Researcher: The target is a putative transcriptional regulator from Erythrobacteraceae, possibly just one domain of it. Its sequence is: MFSFTVYKSVFGFQLSKAADGLARALNTIIERQGLPLTAREFVILNLLHEESPLPQTQLVERSYKDPAATSRLVSSLHRKGFVRRVISGKDRRVTLISLTATGAQARNAIVPELSALLRSAVGDSTDDDLRAARRVIGNIIDATLHVES

The binder is an antibody Fv, starting from: VH: EVQLQESGPSLVKPSQTLSLTCSVTGDSVGDKLESWIRKFPGNKLEYMGYISFDGRLKYHPSLKSRISITRDTSKNQYYLQLNSVTTEDTATYYCARGGLEYWGQGTSVTVSS VL: DIVLTQSPATLSVTPGDSVSLSCRASQSVKSYLHWYQQKSHESPRLLIKYTDYLMSGIPSRFSGSGSGTDFTLSINSVETEDFGMYFCQQVNSWPYTFGGGTKLEIK

Computed backbone of the complex, before any changes:
């Protein structure tokens, strides 16, 4: 019983440390590229690279689940010219966010070094190990989604 | 030019597993939302599921116990696996990417004895 | 699941006519509705995202309107290449669902 509880506790702490370390490494990569971008902003650029345009409500749902934080990140990216706002031609109730060419270039400048870091970090892990890890991490993300209100 | 091409069996027996491959050229698998859609006889479309750039999965609730979507970025491919098929799984299967901006040609799959 | 009802099921027109295709949702989908065209023996083609955002490469004779539960795809002066099936799709709530389609055919 105690060993099972200890393993769960250690895993949660290790996951938190891994997330912090990845964010620091990503910020270092971005800084070396000379880009006026943060790690959190980079996540928004990836979501828009994945699919664009998107309404801001979809960016909230697919990222931090925090409307105020997402709004600030989008505004910052917009000021930097990395995203643009597209308003419907007849009804201004929905603002769509799309990735600009400059934003795409900024995202693409980061991806090679980040990918090399991640390849090195996962080392000789098997595809099955990585799928299992992704599944467990996904379960944790889903389980914690409704705690934050 | 981005192109998607489905490949796999056109005939599958009931209770078997349907396995389809989407081969992508002109863009990198893993950078876009990667989806599978099917069209039943009678023109009914169903969004089967997707895998996002960060590996997050969404599956249609009616399929979640028997569907798997995976990808292999080194081969630039992504995959559909549908277990325990019945004749009701007879459809044309499409792969699609980027919020359904890019579609494959579709592959017709019949499930019958 | 959100049900989308398209009407009419079939619309017969002469090239040069202007037409409107209806999509009605069983509950509000806000503005989160897309339109697709599918010609015979082809894959679906995304025409419009989010009610009225016309995709690159789609002719300006296509337009979309509506909100909430009632949506319209309009084609101003139908051309021979426009005949085929048209589907709406909601992306407000998972699972994302499609309408049953409207067949646009030559009179």
């Amino acid at each position: 019983m105690f060993s099972f509880t200890v393993y769960k506790s250690v895993f949660g702490f290790q996951l938190s440390k891994a997330a912090d370390g990845l964010a620091r490494a990503l910020n270092t990569i971005i800084e070396r590229q000379g880009l006026p971008l943060t790690a959190r902003e980079f996540v928004i650029l990836n979501l828009l690279h994945e699919e664009s345009p998107l309404p801001q409500t979809q960016l909230v749902e697919r990222s931090y689940k925090d409307p105020a934080a997402t709004s600030r990140l989008v505004s910052s990216l917009h000021r930097k010219g990395f995203v643009r706002r597209v308003i419907s031609g007849k009804d201004r109730r929905v603002t769509l966010i799309s990735l600009t060419a400059t934003g795409a270039q900024a995202r693409n400048a980061i991806v090679p070094e980040l990918s090399a870091l991640l390849r090195s970090a996962v080392g000789d892990s098997t595809d099955d190990d990585l799928r299992a890890a992704r599944r467990v991490i996904g379960n944790i993300i889903d389980a914690t989604l409704h705690v934050e209100s | 030019e981005v192109q998607l091409q489905e490949s796999g069996p056109s005939l599958v027996k009931p209770s078997q597993t349907l396995s389809l491959t989407c081969s992508v050229t002109g863009d990198s698998v893993g950078d876009k939302l990667e989806s599978w859609i099917r069209k039943f006889p009678g023109n009914k479309l169903e969004y089967m599921g997707y895998i996002s750039f960060d590996g997050r999965l969404k599956y249609h609730p009616s399929l979640k116990s028997r569907i798997s979507i995976t990808r292999d970025t080194s081969k630039n491919q992504y995959y559909l696996q549908l277990n325990s098929v019945t004749t009701e799984d007879t459809a044309t299967y499409y792969c699609a990417r980027g919020g359904l901006e890019y579609w494959g040609q579709g592959t017709s799959v019949t499930v019958s004895s | 699941d959100i049900v989308l009802t398209q009407s009419p099921a079939t619309l017969s027109v002469t090239p040069g006519d202007s037409v409107s295709l209806s999509c009605r949702a069983s509950q509000s989908v806000k503005s989160y509705l897309h339109w697709y065209q599918q010609k015979s023996h082809e894959s679906p083609r995304l025409l419009i995202k989010y009610t009225d955002y016309l995709m690159s490469g789609i002719p300006s004779r296509f337009s979309g309107s509506g909100s909430g539960t009632d949506f319209t795809l309009s084609i101003n002066s139908v051309e021979t290449e426009d005949f085929g099936m048209y589907f709406c799709q909601q992306v407000n709530s998972w699972p994302y669902t499609f309408g049953g389609g409207t067949k646009l055919e030559i009179k």

Which site does it face?

Modeller: A helix end and loop spanning N46 to P55, the hairpin from V86 to L96, and nearby helical arginines. Binder residues carry HC or LC, for heavy or light chain, and are numbered sequentially along each; unlabelled residues are the target's. All structures and binding outcomes here are computed, not measured.

Researcher: Would HC G55Y, in CDR-H2, bind more weakly or more strongly than the starting design?

Modeller: More strongly, by prediction. Glycine only grazes R134, whereas tyrosine rests against it, probably supplying surface for the long arginine side chain to lie on. This becomes the parent sequence, the best so far, on which the next mutation is made.

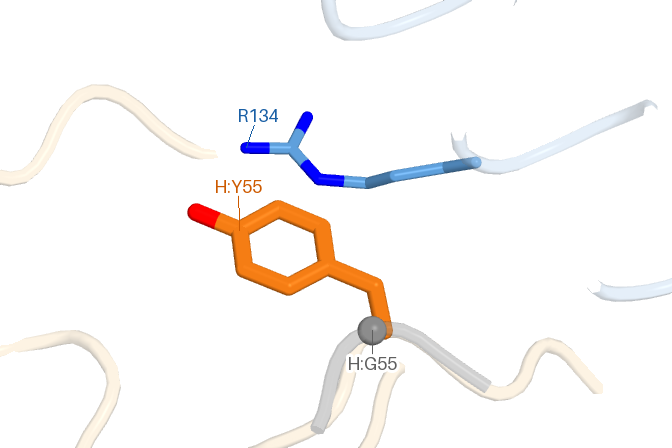
HC G55Y beside R134, with the old side chain gray, the new one orange and target residues blue. The close-ups each come from a single predicted structure, whose polar contacts are dashed; only those that persist from model to model count as bonds in the text.

Researcher: What does HC K32M, in CDR-H1, do to affinity?

Modeller: It reduces predicted affinity. Lysine hydrogen-bonds to the H49 backbone and lies against E50. Methionine is similarly long but lacks the charged amine, and only brushes both. A new bond from LC D52 to S88 apparently cannot compensate, so lysine stays.

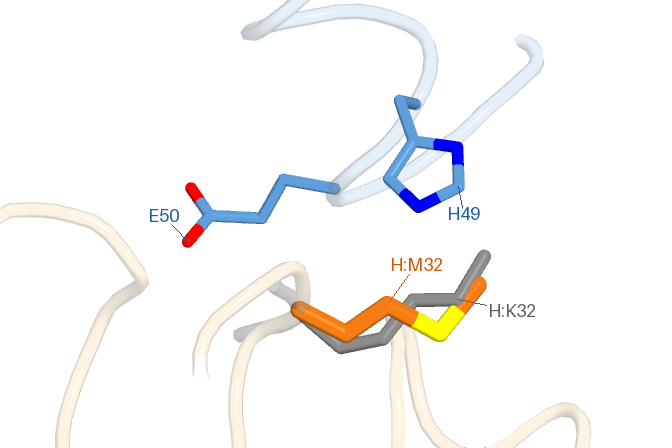
HC K32M with target H49 and E50.

Researcher: Give a verdict on HC S52H, HC F53K and LC Y53L together: tighter, looser or the same?

Modeller: Far looser, as modelled. In the parent sequence, HC S52 skims E50, HC F53 nestles against N46, L47 and E50, and LC Y53 covers P53 and L96. The new residues cannot be placed reliably. Losing both aromatic rings is a plausible cause, but no single mutation can be blamed. All are dropped.

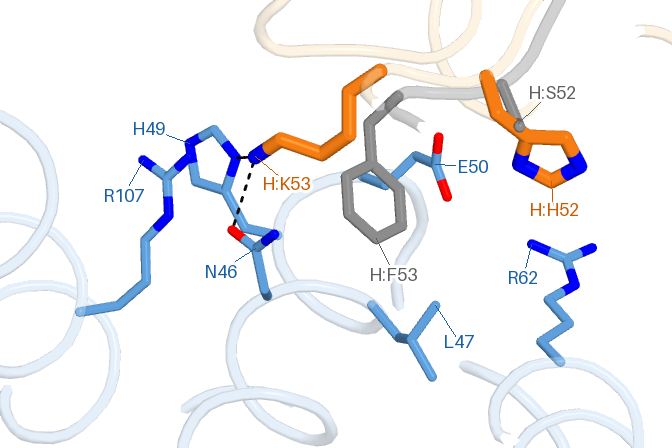
HC F53K and HC S52H near target N46, L47, H49 and E50.

Researcher: Would LC D52Q, in CDR-L2, be weaker or stronger?

Modeller: Probably neither; the predictions are roughly equal. Aspartate hydrogen-bonds to the G89 backbone, while glutamine leans on S88 and G89. That looks like an even trade, and the parent sequence stands.

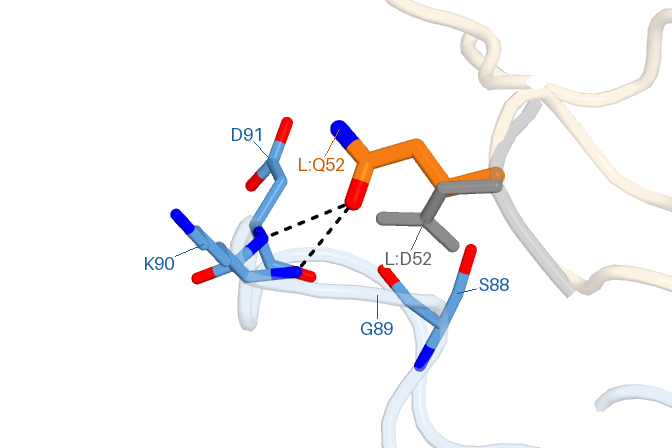
LC D52Q beside target S88 to D91.

Researcher: What does combining LC Y32D, LC D52Q and LC Y96H do to affinity?

Modeller: It raises the computed affinity. Glutamine now lies along S88, G89 and D91 and hydrogen-bonds to the K90 backbone, while LC Y50 gains contact with L54. Yet LC Y32D, in CDR-L1, gives up contact with P55 and a hydrogen bond to T57, and LC Y96H, in CDR-L3, loses a faint touch on R62. Neither replacement holds a lasting contact, so the gain is hard to assign. All three enter the parent sequence.

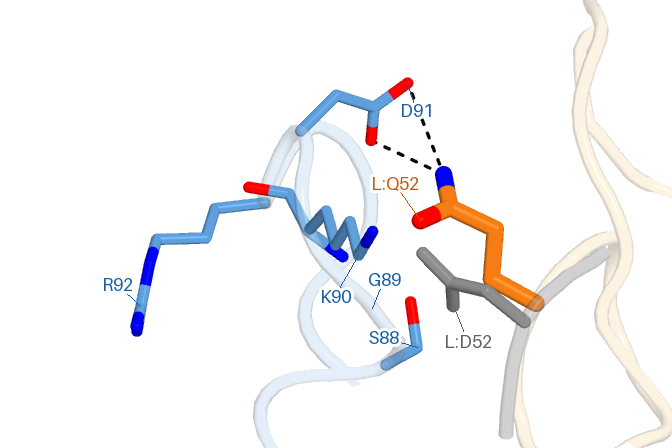
LC D52Q with target S88 to R92.

Researcher: Your verdict on HC D31E, HC Y55L and LC Q52F?

Modeller: About the same predicted binding. Glutamate, in CDR-H1, keeps the R107 salt bridge and hydrogen-bonds to H49. Leucine still meets R134, suggesting a ring is not essential there. Phenylalanine lies against S88, G89 and V94 but loses the K90 bond. Like charges also approach, HC D54 to E50 and HC R56 to R62, so gains and losses may cancel. Nothing is kept.

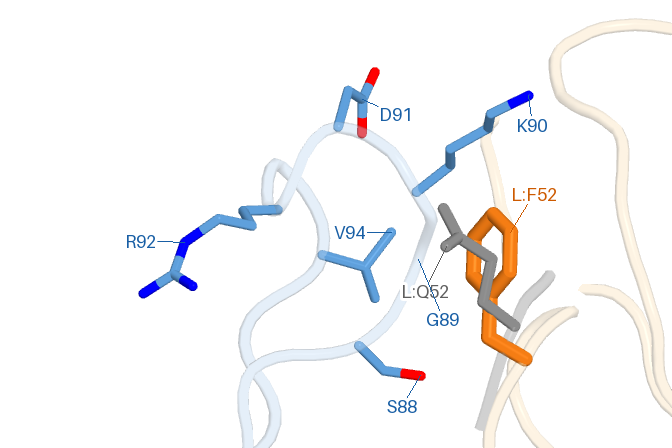
LC Q52F against target S88 to R92 and V94.

Researcher: Would LC Y53S, in CDR-L2, bind more weakly or more strongly?

Modeller: More weakly, the prediction says. Tyrosine spans P53, V86 and L96, a nonpolar patch joining the loop and hairpin. Serine offers a hydrogen bond to S88 instead, which seems poor payment for uncovering that patch. Tyrosine is retained.

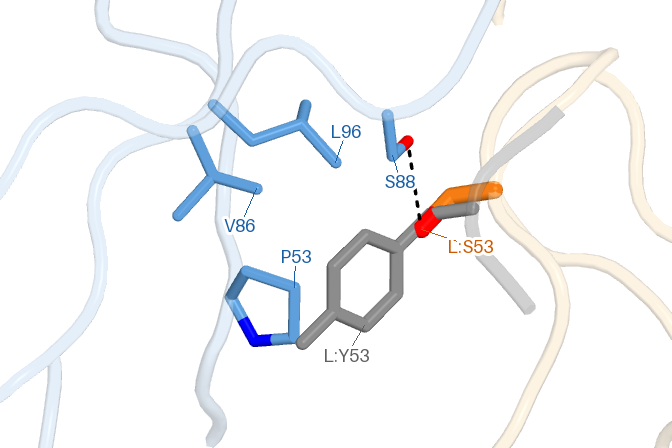
LC Y53S with target P53, V86, S88 and L96.

Researcher: How does LC Y50V, in the same CDR, affect affinity?

Modeller: It lowers the expected affinity. Tyrosine covers L54, P55 and L96; valine keeps P55 and L96 but misses L54, and HC K32 loses its contact with E50. Being hydrophobic is apparently not enough without the ring's reach. The parent sequence is unchanged.

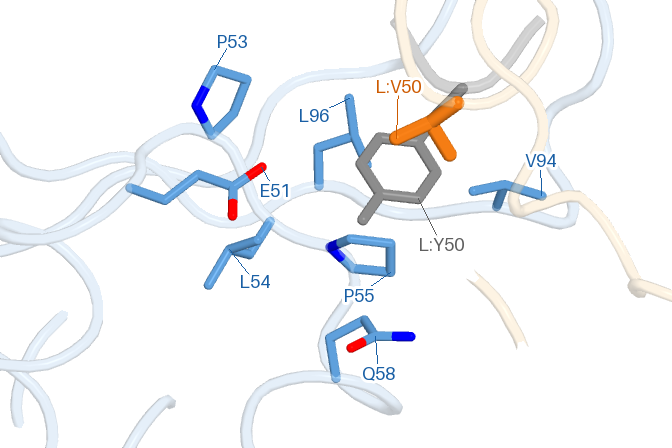
LC Y50V near target L54, P55 and L96.

Researcher: Tighter, looser or the same for HC D31T, HC K32S and HC R56G?

Modeller: Looser, by computation. Threonine forfeits the R107 salt bridge and only grazes H49 and E50. Serine bonds to the E50 backbone, replacing lysine's hold on H49. Glycine, in CDR-H2, removes arginine's light contacts with L47, E50 and R62. The CDR-H1 losses look likeliest to matter, though this step cannot separate them. The set is discarded.

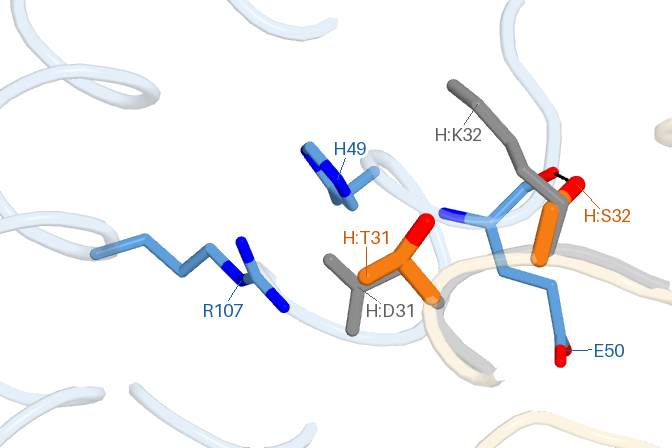
HC D31T and HC K32S with target H49, E50 and R107.

Researcher: Is LC S31A, in CDR-L1, weaker or stronger?

Modeller: Roughly equal in the prediction. Alanine settles against V94, which serine only skims, a natural pairing of nonpolar groups. Meanwhile HC K32 slips off E50. With no net benefit, serine remains.

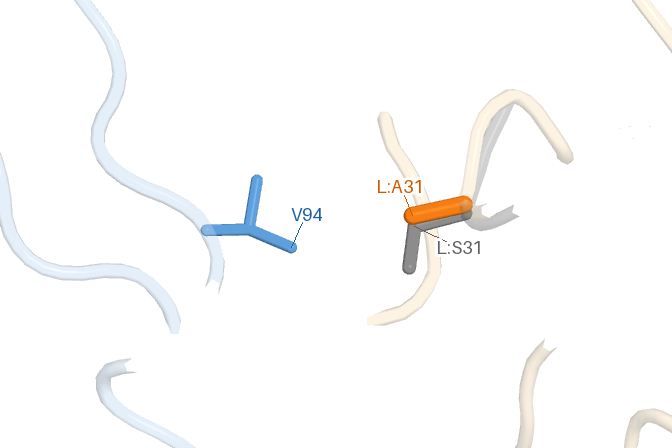
LC S31A beside target V94.

Researcher: What happens to affinity with HC G99D, in CDR-H3?

Modeller: Predicted affinity falls sharply. Glycine sits lightly beside E51, whereas aspartate presses a negative charge against it. The salt bridge from LC K49 to E51 disappears, as does the contact of HC D31 with H49. Repulsion, perhaps with crowding, is the likely cause, and glycine stays.

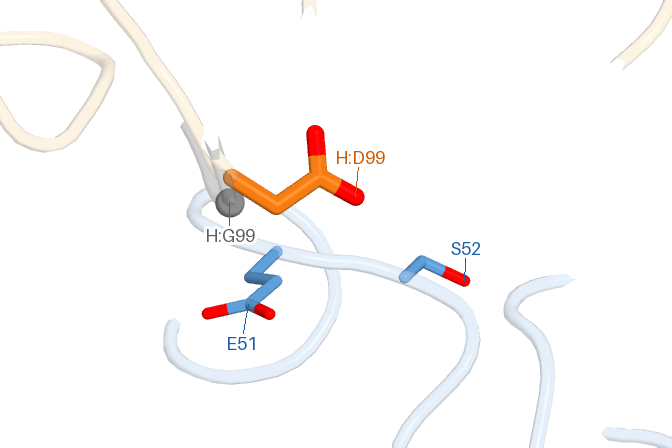
HC G99D with target E51 and S52.

Researcher: And the verdict on LC Y50E?

Modeller: Much looser, as computed. Like valine, glutamate reaches P55 and L96 but not L54. The contacts alone don't explain the larger drop; presumably a carboxylate is costly to bury against nonpolar residues. The parent sequence keeps its tyrosine.

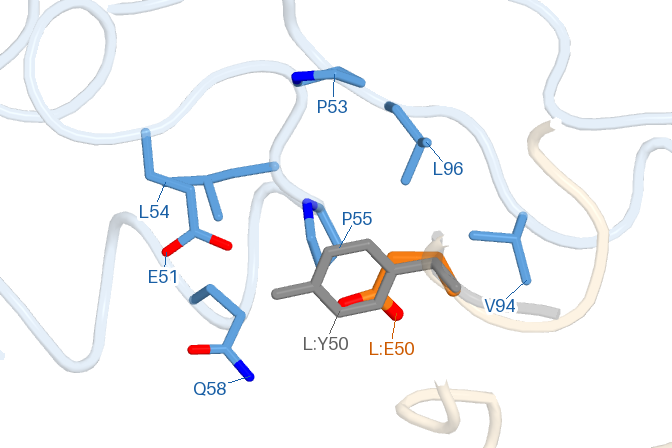
LC Y50E near target L54, P55 and L96.

Researcher: Would HC G98R with LC K49F and LC Y53H be weaker or stronger?

Modeller: Weaker, most likely, going by the prediction. Arginine, in CDR-H3, only brushes H49 through S52. Phenylalanine, at a framework position, touches P53 but cannot reproduce lysine's bond to that backbone or its E51 salt bridge. Histidine keeps only L96 from tyrosine's patch. HC K32 also loses its H49 hydrogen bond, and LC Y50 leaves L54. Any of these losses could contribute, and no mutation is carried forward.

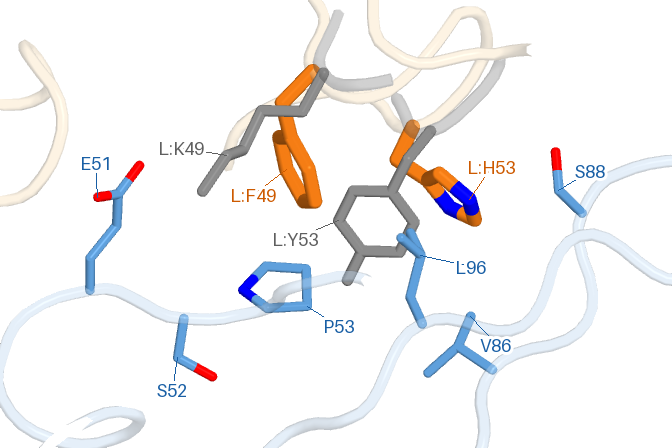
LC Y53H and LC K49F near target E51, P53, V86 and L96.

Researcher: What do HC D31Q, HC G98R and LC Y50F together do to affinity?

Modeller: They leave modelled affinity about where it is. Glutamine turns the R107 salt bridge into a hydrogen bond, arginine again makes only glancing contacts, and HC K32 again loses its H49 bond. Phenylalanine preserves L54, P55 and L96 and adds Q58, which also bonds to the LC V91 backbone. This suggests the ring matters more than tyrosine's hydroxyl, though effects may offset one another. The parent sequence holds.

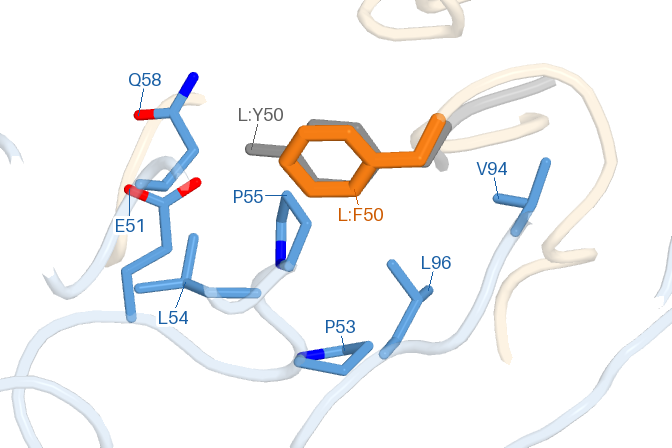
LC Y50F with target L54, P55, Q58 and L96.

Researcher: Tighter, looser or the same for the reversion LC Q52D?

Modeller: The same, as predicted. Aspartate hydrogen-bonds to S88 in place of glutamine's broader contact and K90 bond, and LC Y50 loses L54, so that contact alone seems not to be decisive. Glutamine stays, but the earlier gain probably owes more to LC Y32D, LC Y96H or both, for reasons the contacts don't reveal.

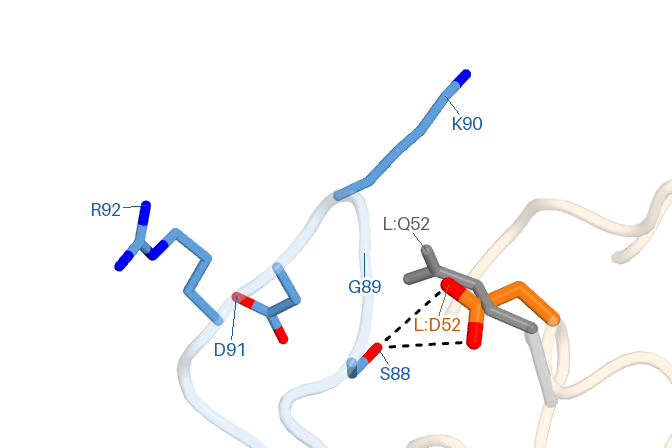
LC Q52D beside target S88 to R92.

Researcher: Which design is best overall?

Modeller: The one carrying HC G55Y, LC Y32D, LC D52Q and LC Y96H. It is predicted to bind far better than the start, with moderate confidence in its interface. Its sequence is: VH: EVQLQESGPSLVKPSQTLSLTCSVTGDSVGDKLESWIRKFPGNKLEYMGYISFDYRLKYHPSLKSRISITRDTSKNQYYLQLNSVTTEDTATYYCARGGLEYWGQGTSVTVSS VL: DIVLTQSPATLSVTPGDSVSLSCRASQSVKSDLHWYQQKSHESPRLLIKYTQYLMSGIPSRFSGSGSGTDFTLSINSVETEDFGMYFCQQVNSWPHTFGGGTKLEIK

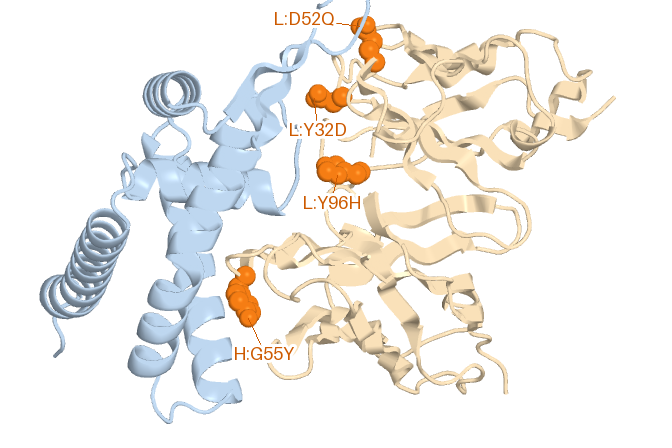
The final complex, with the target pale blue, the binder pale orange and side chains that differ from the start as orange spheres.

Researcher: So what does this target want from a binder?

Modeller: The predictions favor aromatic rings at LC 50 and LC 53, covering the nonpolar surface around P53, P55, V86 and L96, and a bulky side chain at HC 55 against R134. They favor lysine at HC 32 for the H49 backbone. On evidence from combined mutations, they also support keeping HC F53 against N46, L47 and E50, LC K49 paired with E51, and an acidic or amide partner for R107 at HC 31. LC D32 and LC H96 are favored as a pair, while LC 31 and LC 52 appear tolerant. They argue against shrinking the CDR-L2 rings, and most strongly against an acid at LC 50 or beside E51 at HC 99.